Interviewer: How does an antibody grip a site where greasy side chains sit among acidic ones, mostly on loops? The target is a DUF4376 domain-containing protein from Vibrionales: MISWPSLVKLDGDDELIYVASEQDFQAECSDMILGDDDHLIDSEGDSYSLKSHSNQLSLAKRADQYSVESVTKLIRNHEFQKAEVCLMKIHFLTIEEAIQSLAFERR

The starting Fv is: VH: EVQLVESGGGLVQPGGSLRLSCAASGFDKDNKNFHWVRQAPGKGLEWVASIYVNPGIAYYADSVKGRFTISADTSKNTAYLQMNSLRAEDTAVYYCARPPPGGSPRGPLAYWGQGTLVTVSS VL: DIQMTQSPSSLSASVGDRVTITCRASQSIFRSLAWYQQKPGKAPKLLIYSASKLQSGVPSRFSGSRSGTDFTLTISSLQPEDFATYYCQQKFNLPITFGEGTKVEIK

Folding the sequences together gives this model.
Amino acid sequence: MISWPSLVKLDGDDELIYVASEQDFQAECSDMILGDDDHLIDSEGDSYSLKSHSNQLSLAKRADQYSVESVTKLIRNHEFQKAEVCLMKIHFLTIEEAIQSLAFERR
Amino acid sequence: EVQLVESGGGLVQPGGSLRLSCAASGFDKDNKNFHWVRQAPGKGLEWVASIYVNPGIAYYADSVKGRFTISADTSKNTAYLQMNSLRAEDTAVYYCARPPPGGSPRGPLAYWGQGTLVTVSS
Amino acid sequence: DIQMTQSPSSLSASVGDRVTITCRASQSIFRSLAWYQQKPGKAPKLLIYSASKLQSGVPSRFSGSRSGTDFTLTISSLQPEDFATYYCQQKFNLPITFGEGTKVEIK
């Protein structure tokens, strides 16, 4: 069971994509150009590979798991790409809190 | 060092066929994406087709789907564009383009060839 | 399909002027936008990728920015070699799409 909200990490790119639900994930990402190492990170730190089947994306659980520290590092890199802000100001207590910090970038 | 060289353009009648080649050199093994972009005289840039060599997935613009076929020979680091059932609106300079070595499949088109002209006219 | 609406279609400017060119995506493409320069008879040249990152070898007078689905290319002080046509491009979704171009001409 995937814990929402989640982030999509694109291989070779520091930009992260916030997705609130399975429905949001399919609506936003089904036409996306996929890389082999693209993956989704859920609110519990589980990661999932992306594969295209028919006209939808499927998610397969990976062995890798993220900690709040490793998700926070991803968010610091994302914010650096955006505006080159000071990375030491970005701290989170939980993975879900960290992922939620990106929610407003969708709208 | 990094080069893309297109060839195979020329004059052809409507309904005819041409095969374009894009020979790449100076790229490492993990840069396996080829893109064809065309530009009609006096017009803007239009994406035509892309191939991601492993597992060999190809994508096409709607305007060429069913008529054009992109392929690649990884041993020669060369991509091809087979163009069938050519129409006057296919007249353009055809560019081959690639992202940077080791880059994402979504990466920008950092490298471009010189282009090869295709003219479809009776 | 994601339409890239680029404006203006042309502009006239003098050496030393600040030039801005805008590009609007019809839906979210996150930061997956590139800017290209093209001179007559030549292939396009990459200037900016990931909305704001400067390609190696490109002068620092070029910069890119993003506000939602609105993207801007800025030339801070126009040089004689900058008279060219500029295109934006999204490569987030298929089909890959370009803006219609902006021709920058000598005033």
């Amino acid at each position: 069971m995937i814990s929402w909200p989640s982030l999509v990490k694109l291989d070779g790119d520091d930009e992260l994509i916030y997705v609130a639900s399975e429905q949001d994930f399919q609506a936003e990402c089904s036409d996306m150009i996929l890389g082999d190492d693209d993956h989704l990170i859920d609110s519990e730190g589980d990661s999932y590979s992306l594969k295209s089947h028919s006209n939808q994306l499927s998610l397969a659980k990976r062995a890798d798991q993220y900690s709040v520290e490793s998700v926070t590092k991803l968010i610091r890199n994302h914010e650096f790409q955006k505006a080159e802000v000071c990375l030491m100001k970005i701290h989170f207590l939980t993975i879900e809190e960290a992922i939620q910090s990106l929610a407003f970038e969708r709208r | 060092e990094v080069q893309l060289v297109e060839s195979g353009g020329g004059l052809v009648q409507p309904g005819g066929s041409l095969r374009l080649s894009c020979a790449a050199s100076g790229f490492d093994k993990d840069n396996k994406n080829f893109h064809w972009v065309r530009q009609a005289p006096g017009k803007g840039l239009e994406w035509v087709a892309s191939i991601y060599v492993n597992p060999g997935i190809a994508y096409y613009a709607d305007s060429v789907k069913g008529r054009f076929t992109i392929s690649a020979d990884t041993s020669k680091n060369t991509a091809y564009l087979q163009m069938n059932s050519l129409r006057a609106e296919d007249t353009a300079v055809y560019y081959c383009a690639r992202p940077p070595p080791g880059g994402s499949p979504r990466g920008p088109l950092a490298y471009w060839g010189q282009g090869t002209l295709v003219t479809v006219s009776s | 399909d994601i339409q890239m609406t680029q404006s203006p279609s042309s502009l006239s400017a003098s050496v030393g002027d600040r030039v801005t060119i805008t590009c609007r995506a019809s839906q979210s493409i996150f930061r997956s936008l590139a800017w290209y320069q093209q001179k007559p008879g030549k292939a396009p040249k990459l200037l900016i990728y990931s909305a704001s990152k400067l390609q190696s070898g490109v002068p620092s007078r070029f910069s890119g920015s993003r506000s939602g689905t609105d993207f801007t290319l800025t030339i801070s002080s126009l040089q004689p070699e900058d008279f060219a046509t500029y295109y934006c491009q999204q490569k987030f979704n298929l089909p890959i799409t370009f803006g219609e171009g902006t021709k920058v001409e000598i005033k």

Designer: It must cover the greasy surface without leaving buried charges unpaired. All structures and binding changes here are computed rather than measured. Binder residues carry HC or LC, for heavy or light chain, and the rest are the target's. Numbering runs sequentially along each chain.

Interviewer: What does HC R106Y do, in CDR-H3?

Designer: It is predicted to diminish binding sharply. Arginine lies against L10 and I33, hydrogen-bonds to the I33 backbone and forms a salt bridge with D38. Tyrosine cannot supply that charge, and the variant has no reliable pose. The start remains the current lead.

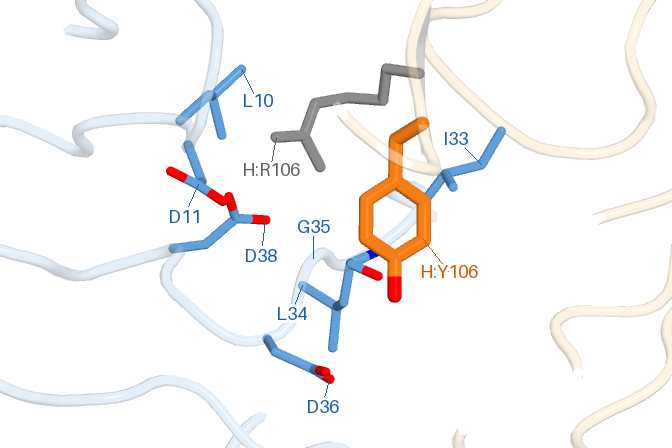
HC R106Y is overlaid on the earlier pose near L10, I33 and D38, with the old side chain gray, the new orange and the target blue. Only one of the repeated predictions is pictured each time, with dashes for its possible hydrogen bonds; the text goes by what most predictions agree on, which may be fewer bonds.

Interviewer: And LC F30R with LC K53N?

Designer: Together they are predicted to boost binding, and both are kept. In CDR-L1, phenylalanine touches E15 and I17, whereas arginine makes a salt bridge with E15. In CDR-L2, asparagine gives up lysine's contact with Q81. Neither mutation can be credited alone.

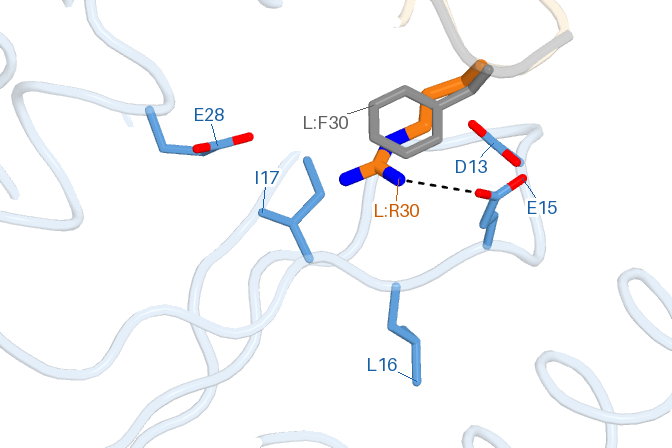
LC F30R appears near E15 and I17, with the old binder overlaid on the new pose.

Interviewer: What about HC Y59R with LC R30K?

Designer: Predicted binding is essentially unchanged, so the current lead stays. Either HC residue only grazes S52. Lysine touches E15 and I17 without arginine's salt bridge, suggesting that this particular bridge is dispensable.

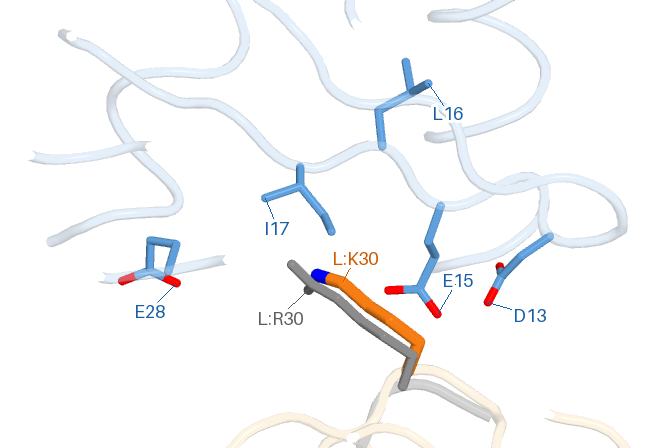
LC R30K is shown with E15 and I17.

Interviewer: How does HC R106F fare?

Designer: It is predicted to destabilize the complex greatly and is dropped. No trustworthy pose emerges, but phenylalanine cannot reproduce arginine's pairing with D38 or its hydrogen bonds to the D11 and I33 backbones.

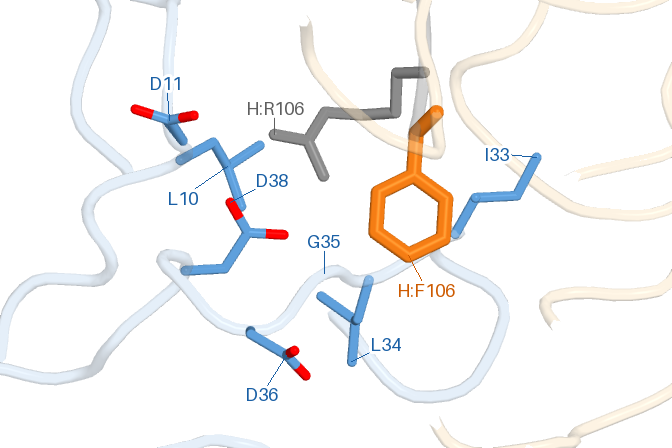
HC R106F is overlaid on the earlier pose beside D11, I33 and D38.

Interviewer: And LC L94F, in CDR-L3?

Designer: This mutation is predicted to stabilize the complex and joins the current lead. Both residues rest against I33 and share a main-chain hydrogen bond with D31, while LC R31 loses contact with Q81. The ring may cover I33 better, though the contacts don't establish why it helps.

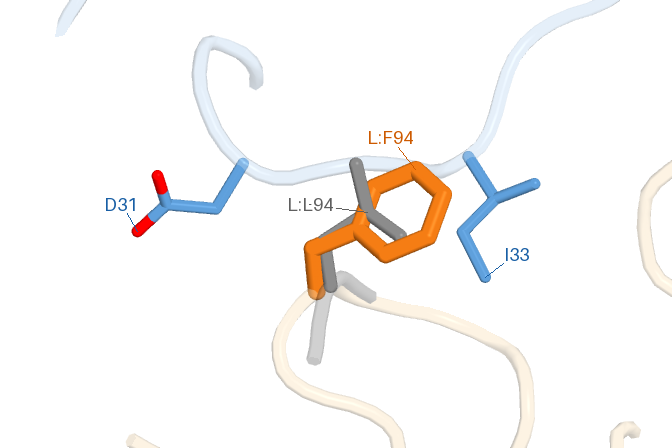
LC L94F sits beside D31 and I33.

Interviewer: What happens with HC P105Y?

Designer: Binding is predicted to diminish, so proline stays. It nestles against L34 and G35, whereas tyrosine meets only L34, and neighbouring HC R106 loses L10. Proline's rigidity may help position CDR-H3.

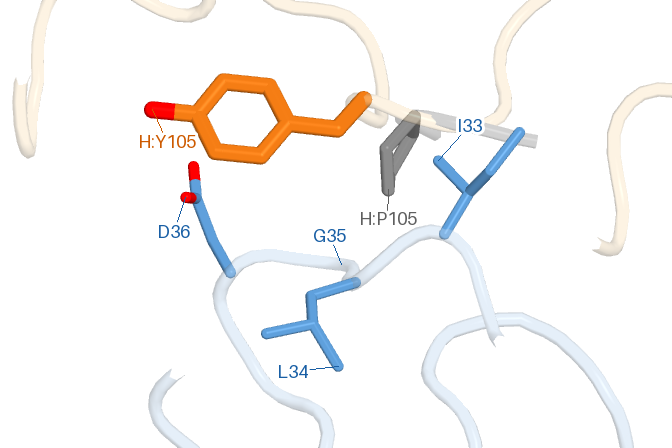
HC P105Y is drawn with L34 and G35.

Interviewer: Does LC F92Y change anything?

Designer: It is predicted to destabilize the complex and is set aside. The M32 contact and main-chain bond to I33 survive, but the ring loses L10. Elsewhere, LC R30 loses I17 and LC R31 gains Q81. The hydroxyl probably suits this greasy patch poorly.

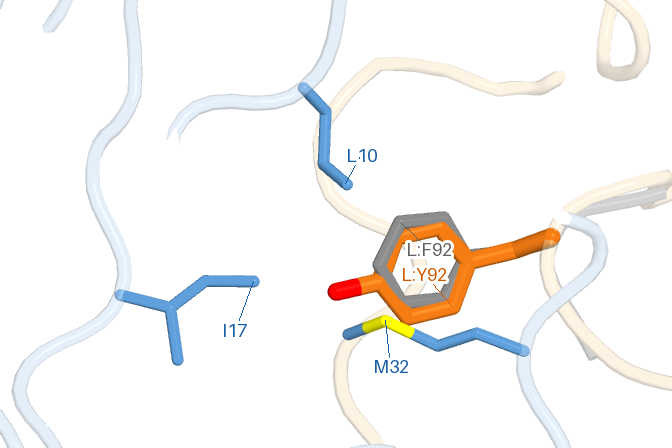
LC F92Y appears among L10, I17 and M32.

Interviewer: What does the round with LC N93R show?

Designer: A predicted boost in binding, making this the current lead. Asparagine merely touches D31. Arginine forms salt bridges with E28 and D31, bonds to the E28 backbone and reaches M32. LC R30 also gains a bridge to D13, although LC R66 loses one to E15. A long cation seems well matched to these acids.

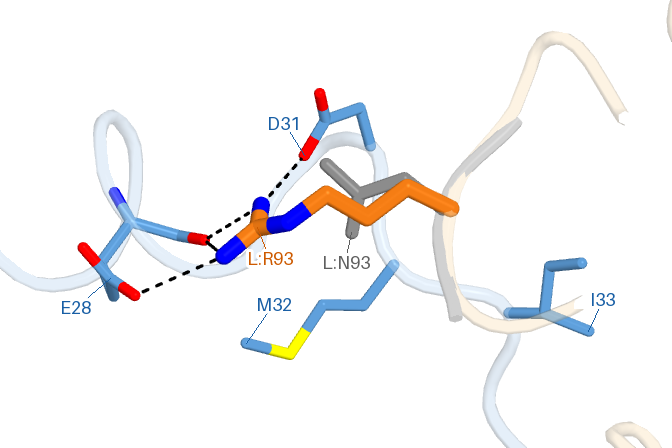
LC N93R is shown with E28, D31 and M32.

Interviewer: And HC I57N, in CDR-H2?

Designer: Predicted stability holds about level, and isoleucine stays. Its packing against S52 gives way to a hydrogen bond with that residue's backbone, apparently an even trade.

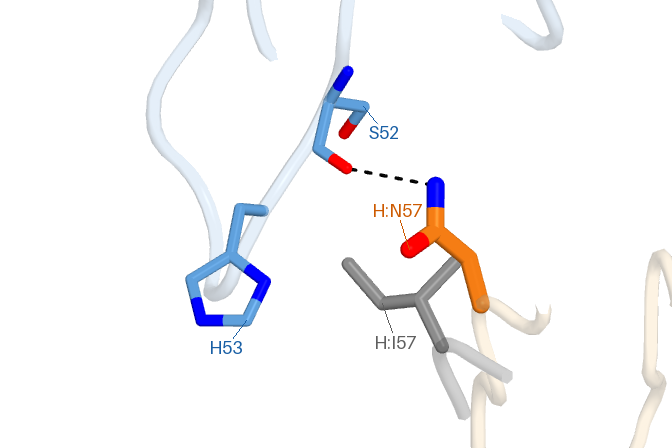
HC I57N lies near S52 and H53.

Interviewer: How about HC Y52V with HC R106H?

Designer: The pair is predicted to diminish binding severely and is discarded. Valine loses tyrosine's faint touch on I33. Histidine contacts I33 and L34 and hydrogen-bonds to D38, but lacks arginine's salt bridge, backbone bonds and L10 contact. LC R30 also loses D13. Earlier rounds implicate the missing arginine, though valine may contribute.

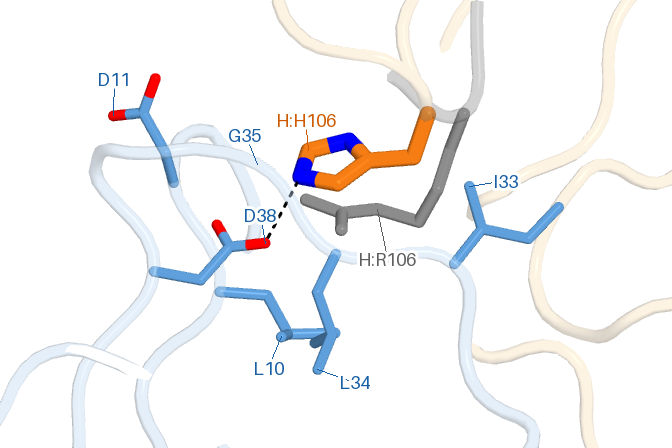
HC R106H is drawn with I33, L34 and D38.

Interviewer: And LC K91M with LC R93Y?

Designer: They are predicted to destabilize the complex, so neither is kept. Methionine only brushes I33, which lysine rests against. Tyrosine still touches D31 and M32 but forfeits the bridges to E28 and D31, and LC R30 loses D13. Removing positive charge is a plausible cause, but the two effects can't be separated.

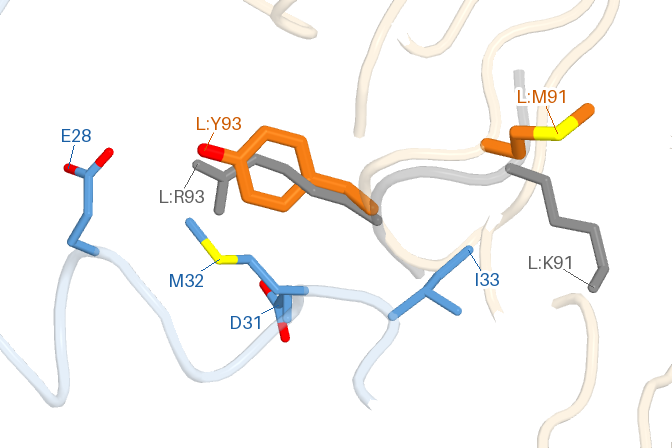
LC R93Y and LC K91M appear with E28, D31, M32 and I33.

Interviewer: What of HC P55S?

Designer: It is neutral for predicted binding and isn't adopted. Neither residue at this CDR-H2 position makes lasting contact with the target.

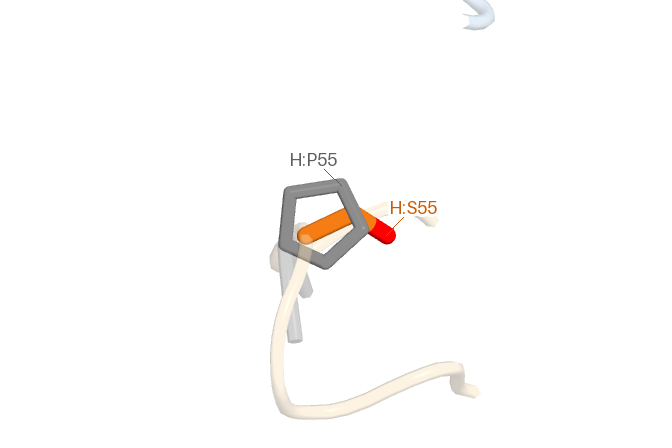
HC P55S is shown with no target residue close enough to draw.

Interviewer: And LC R31K?

Designer: The complex is predicted to be about as stable, and the current lead stands. Arginine skims Q81 and lysine skims G12, so neither appears to contribute much.

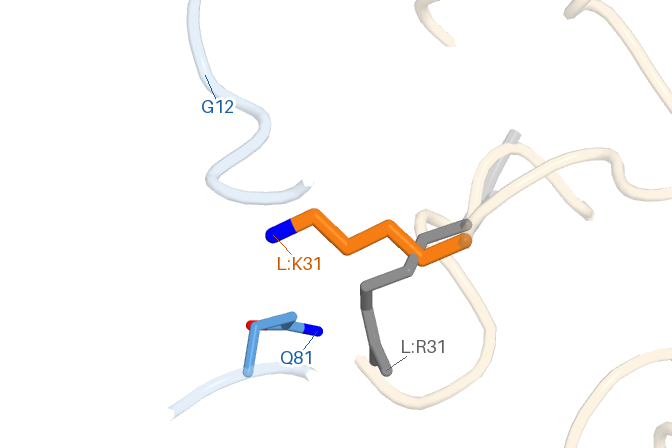
LC R31K is drawn with G12 and Q81.

Interviewer: What does LC R30Y do?

Designer: It is predicted to destabilize the complex substantially, so arginine stays. Tyrosine keeps E15 and I17, reaches L10 and hydrogen-bonds to E28, but gives up the D13 salt bridge and E15 backbone bond. LC R93 also loses its bridges to E28 and D31. The new contacts apparently cannot repay the lost charge pairing.

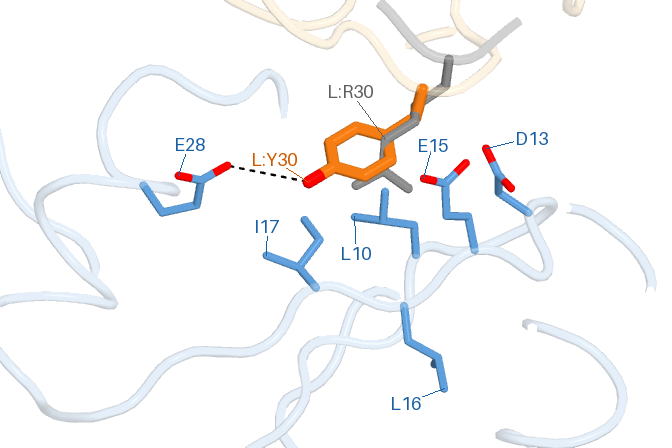
LC R30Y sits among D13, E15, I17 and E28.

Interviewer: How does HC P105Y behave on the current lead?

Designer: Here it is predicted to diminish binding greatly and is rejected. Tyrosine again retains L34 and loses G35. The contacts don't explain the larger penalty.

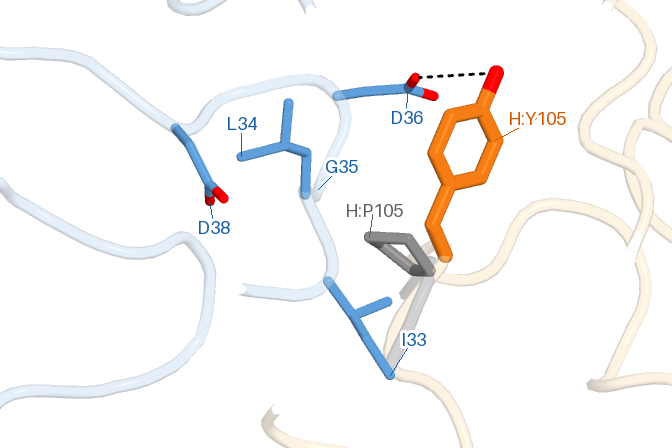
HC P105Y appears near L34, G35 and D38.

Interviewer: And LC K91E?

Designer: Strong destabilization is predicted, so lysine remains. Glutamate scarcely reaches I33, where lysine makes contact, while HC P105 loses G35 and LC R30 packs less against D13. A negative charge is probably repelled by this acidic site.

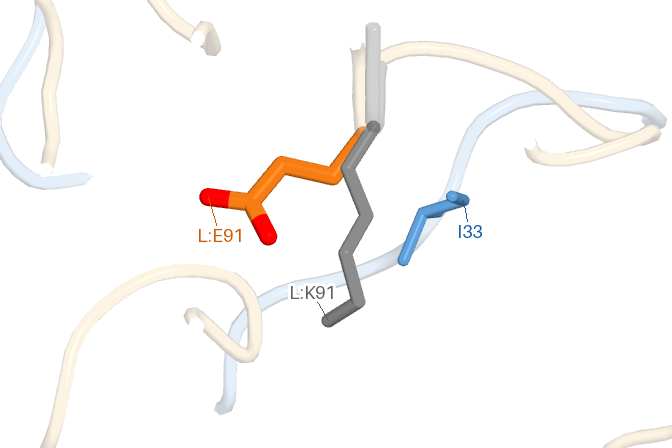
LC K91E is shown beside I33.

Interviewer: What about HC I57N with HC G103S?

Designer: Predicted binding hardly moves, and neither is carried forward. Asparagine again swaps S52 packing for a backbone hydrogen bond, and serine, like glycine, has no settled target contact. HC P105 picks up I33 without evident benefit.

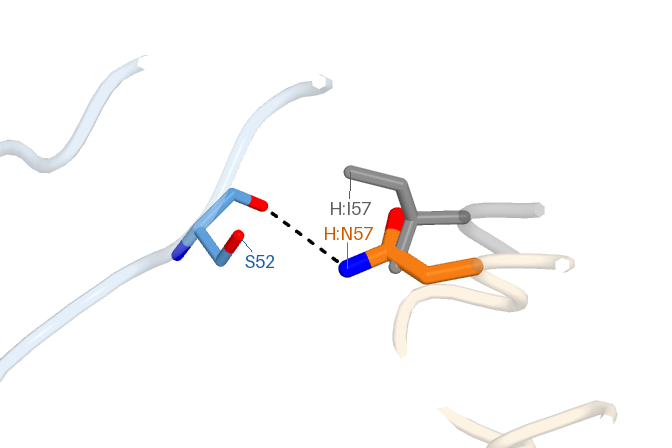
HC I57N is drawn next to S52.

Interviewer: And HC P100A with HC L109F?

Designer: They leave predicted stability much the same, and the current lead stays. Neither CDR-H3 position consistently engages the target, before or after.

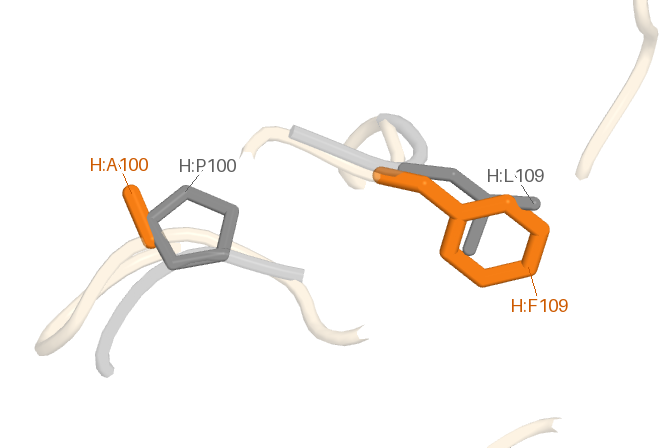
HC P100A and HC L109F appear with no target residue near enough to draw.

Interviewer: Which design comes out best overall?

Designer: The one carrying LC F30R, LC K53N, LC N93R and LC L94F. It has a confidently modelled interface and is predicted to boost binding greatly over the start: VH: EVQLVESGGGLVQPGGSLRLSCAASGFDKDNKNFHWVRQAPGKGLEWVASIYVNPGIAYYADSVKGRFTISADTSKNTAYLQMNSLRAEDTAVYYCARPPPGGSPRGPLAYWGQGTLVTVSS VL: DIQMTQSPSSLSASVGDRVTITCRASQSIRRSLAWYQQKPGKAPKLLIYSASNLQSGVPSRFSGSRSGTDFTLTISSLQPEDFATYYCQQKFRFPITFGEGTKVEIK

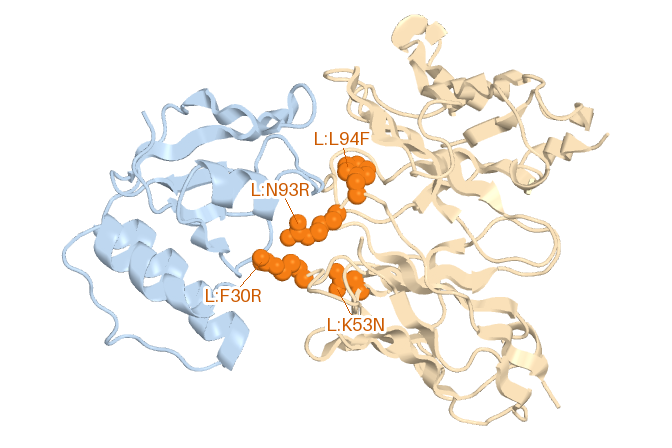
The whole complex shows the target in pale blue, the binder in pale orange and the side chains changed from the start as orange spheres.

Interviewer: So what does this target want from a binder?

Designer: The predictions favor hydrophobic cover for L10, M32 and I33, surrounded by positive charge. CDR-L3 supplies cover through LC F92, LC F94 and LC I96, with main-chain bonds to I33 and D31. HC R106 pairs with D38 and grips the target backbone, and every variant lacking it fares far worse. The predictions also favor LC R93 facing E28 and D31, LC K91 against I33, HC P105 against L34 and G35, and arginine or perhaps lysine at LC 30, near D13 and E15.

They disfavor aromatic replacements for those arginines, an acid at LC 91, and tyrosine at LC 92 or HC 105. Peripheral positions such as HC 55, HC 57 and LC 31 tolerate the mutations tried, with no predicted gain.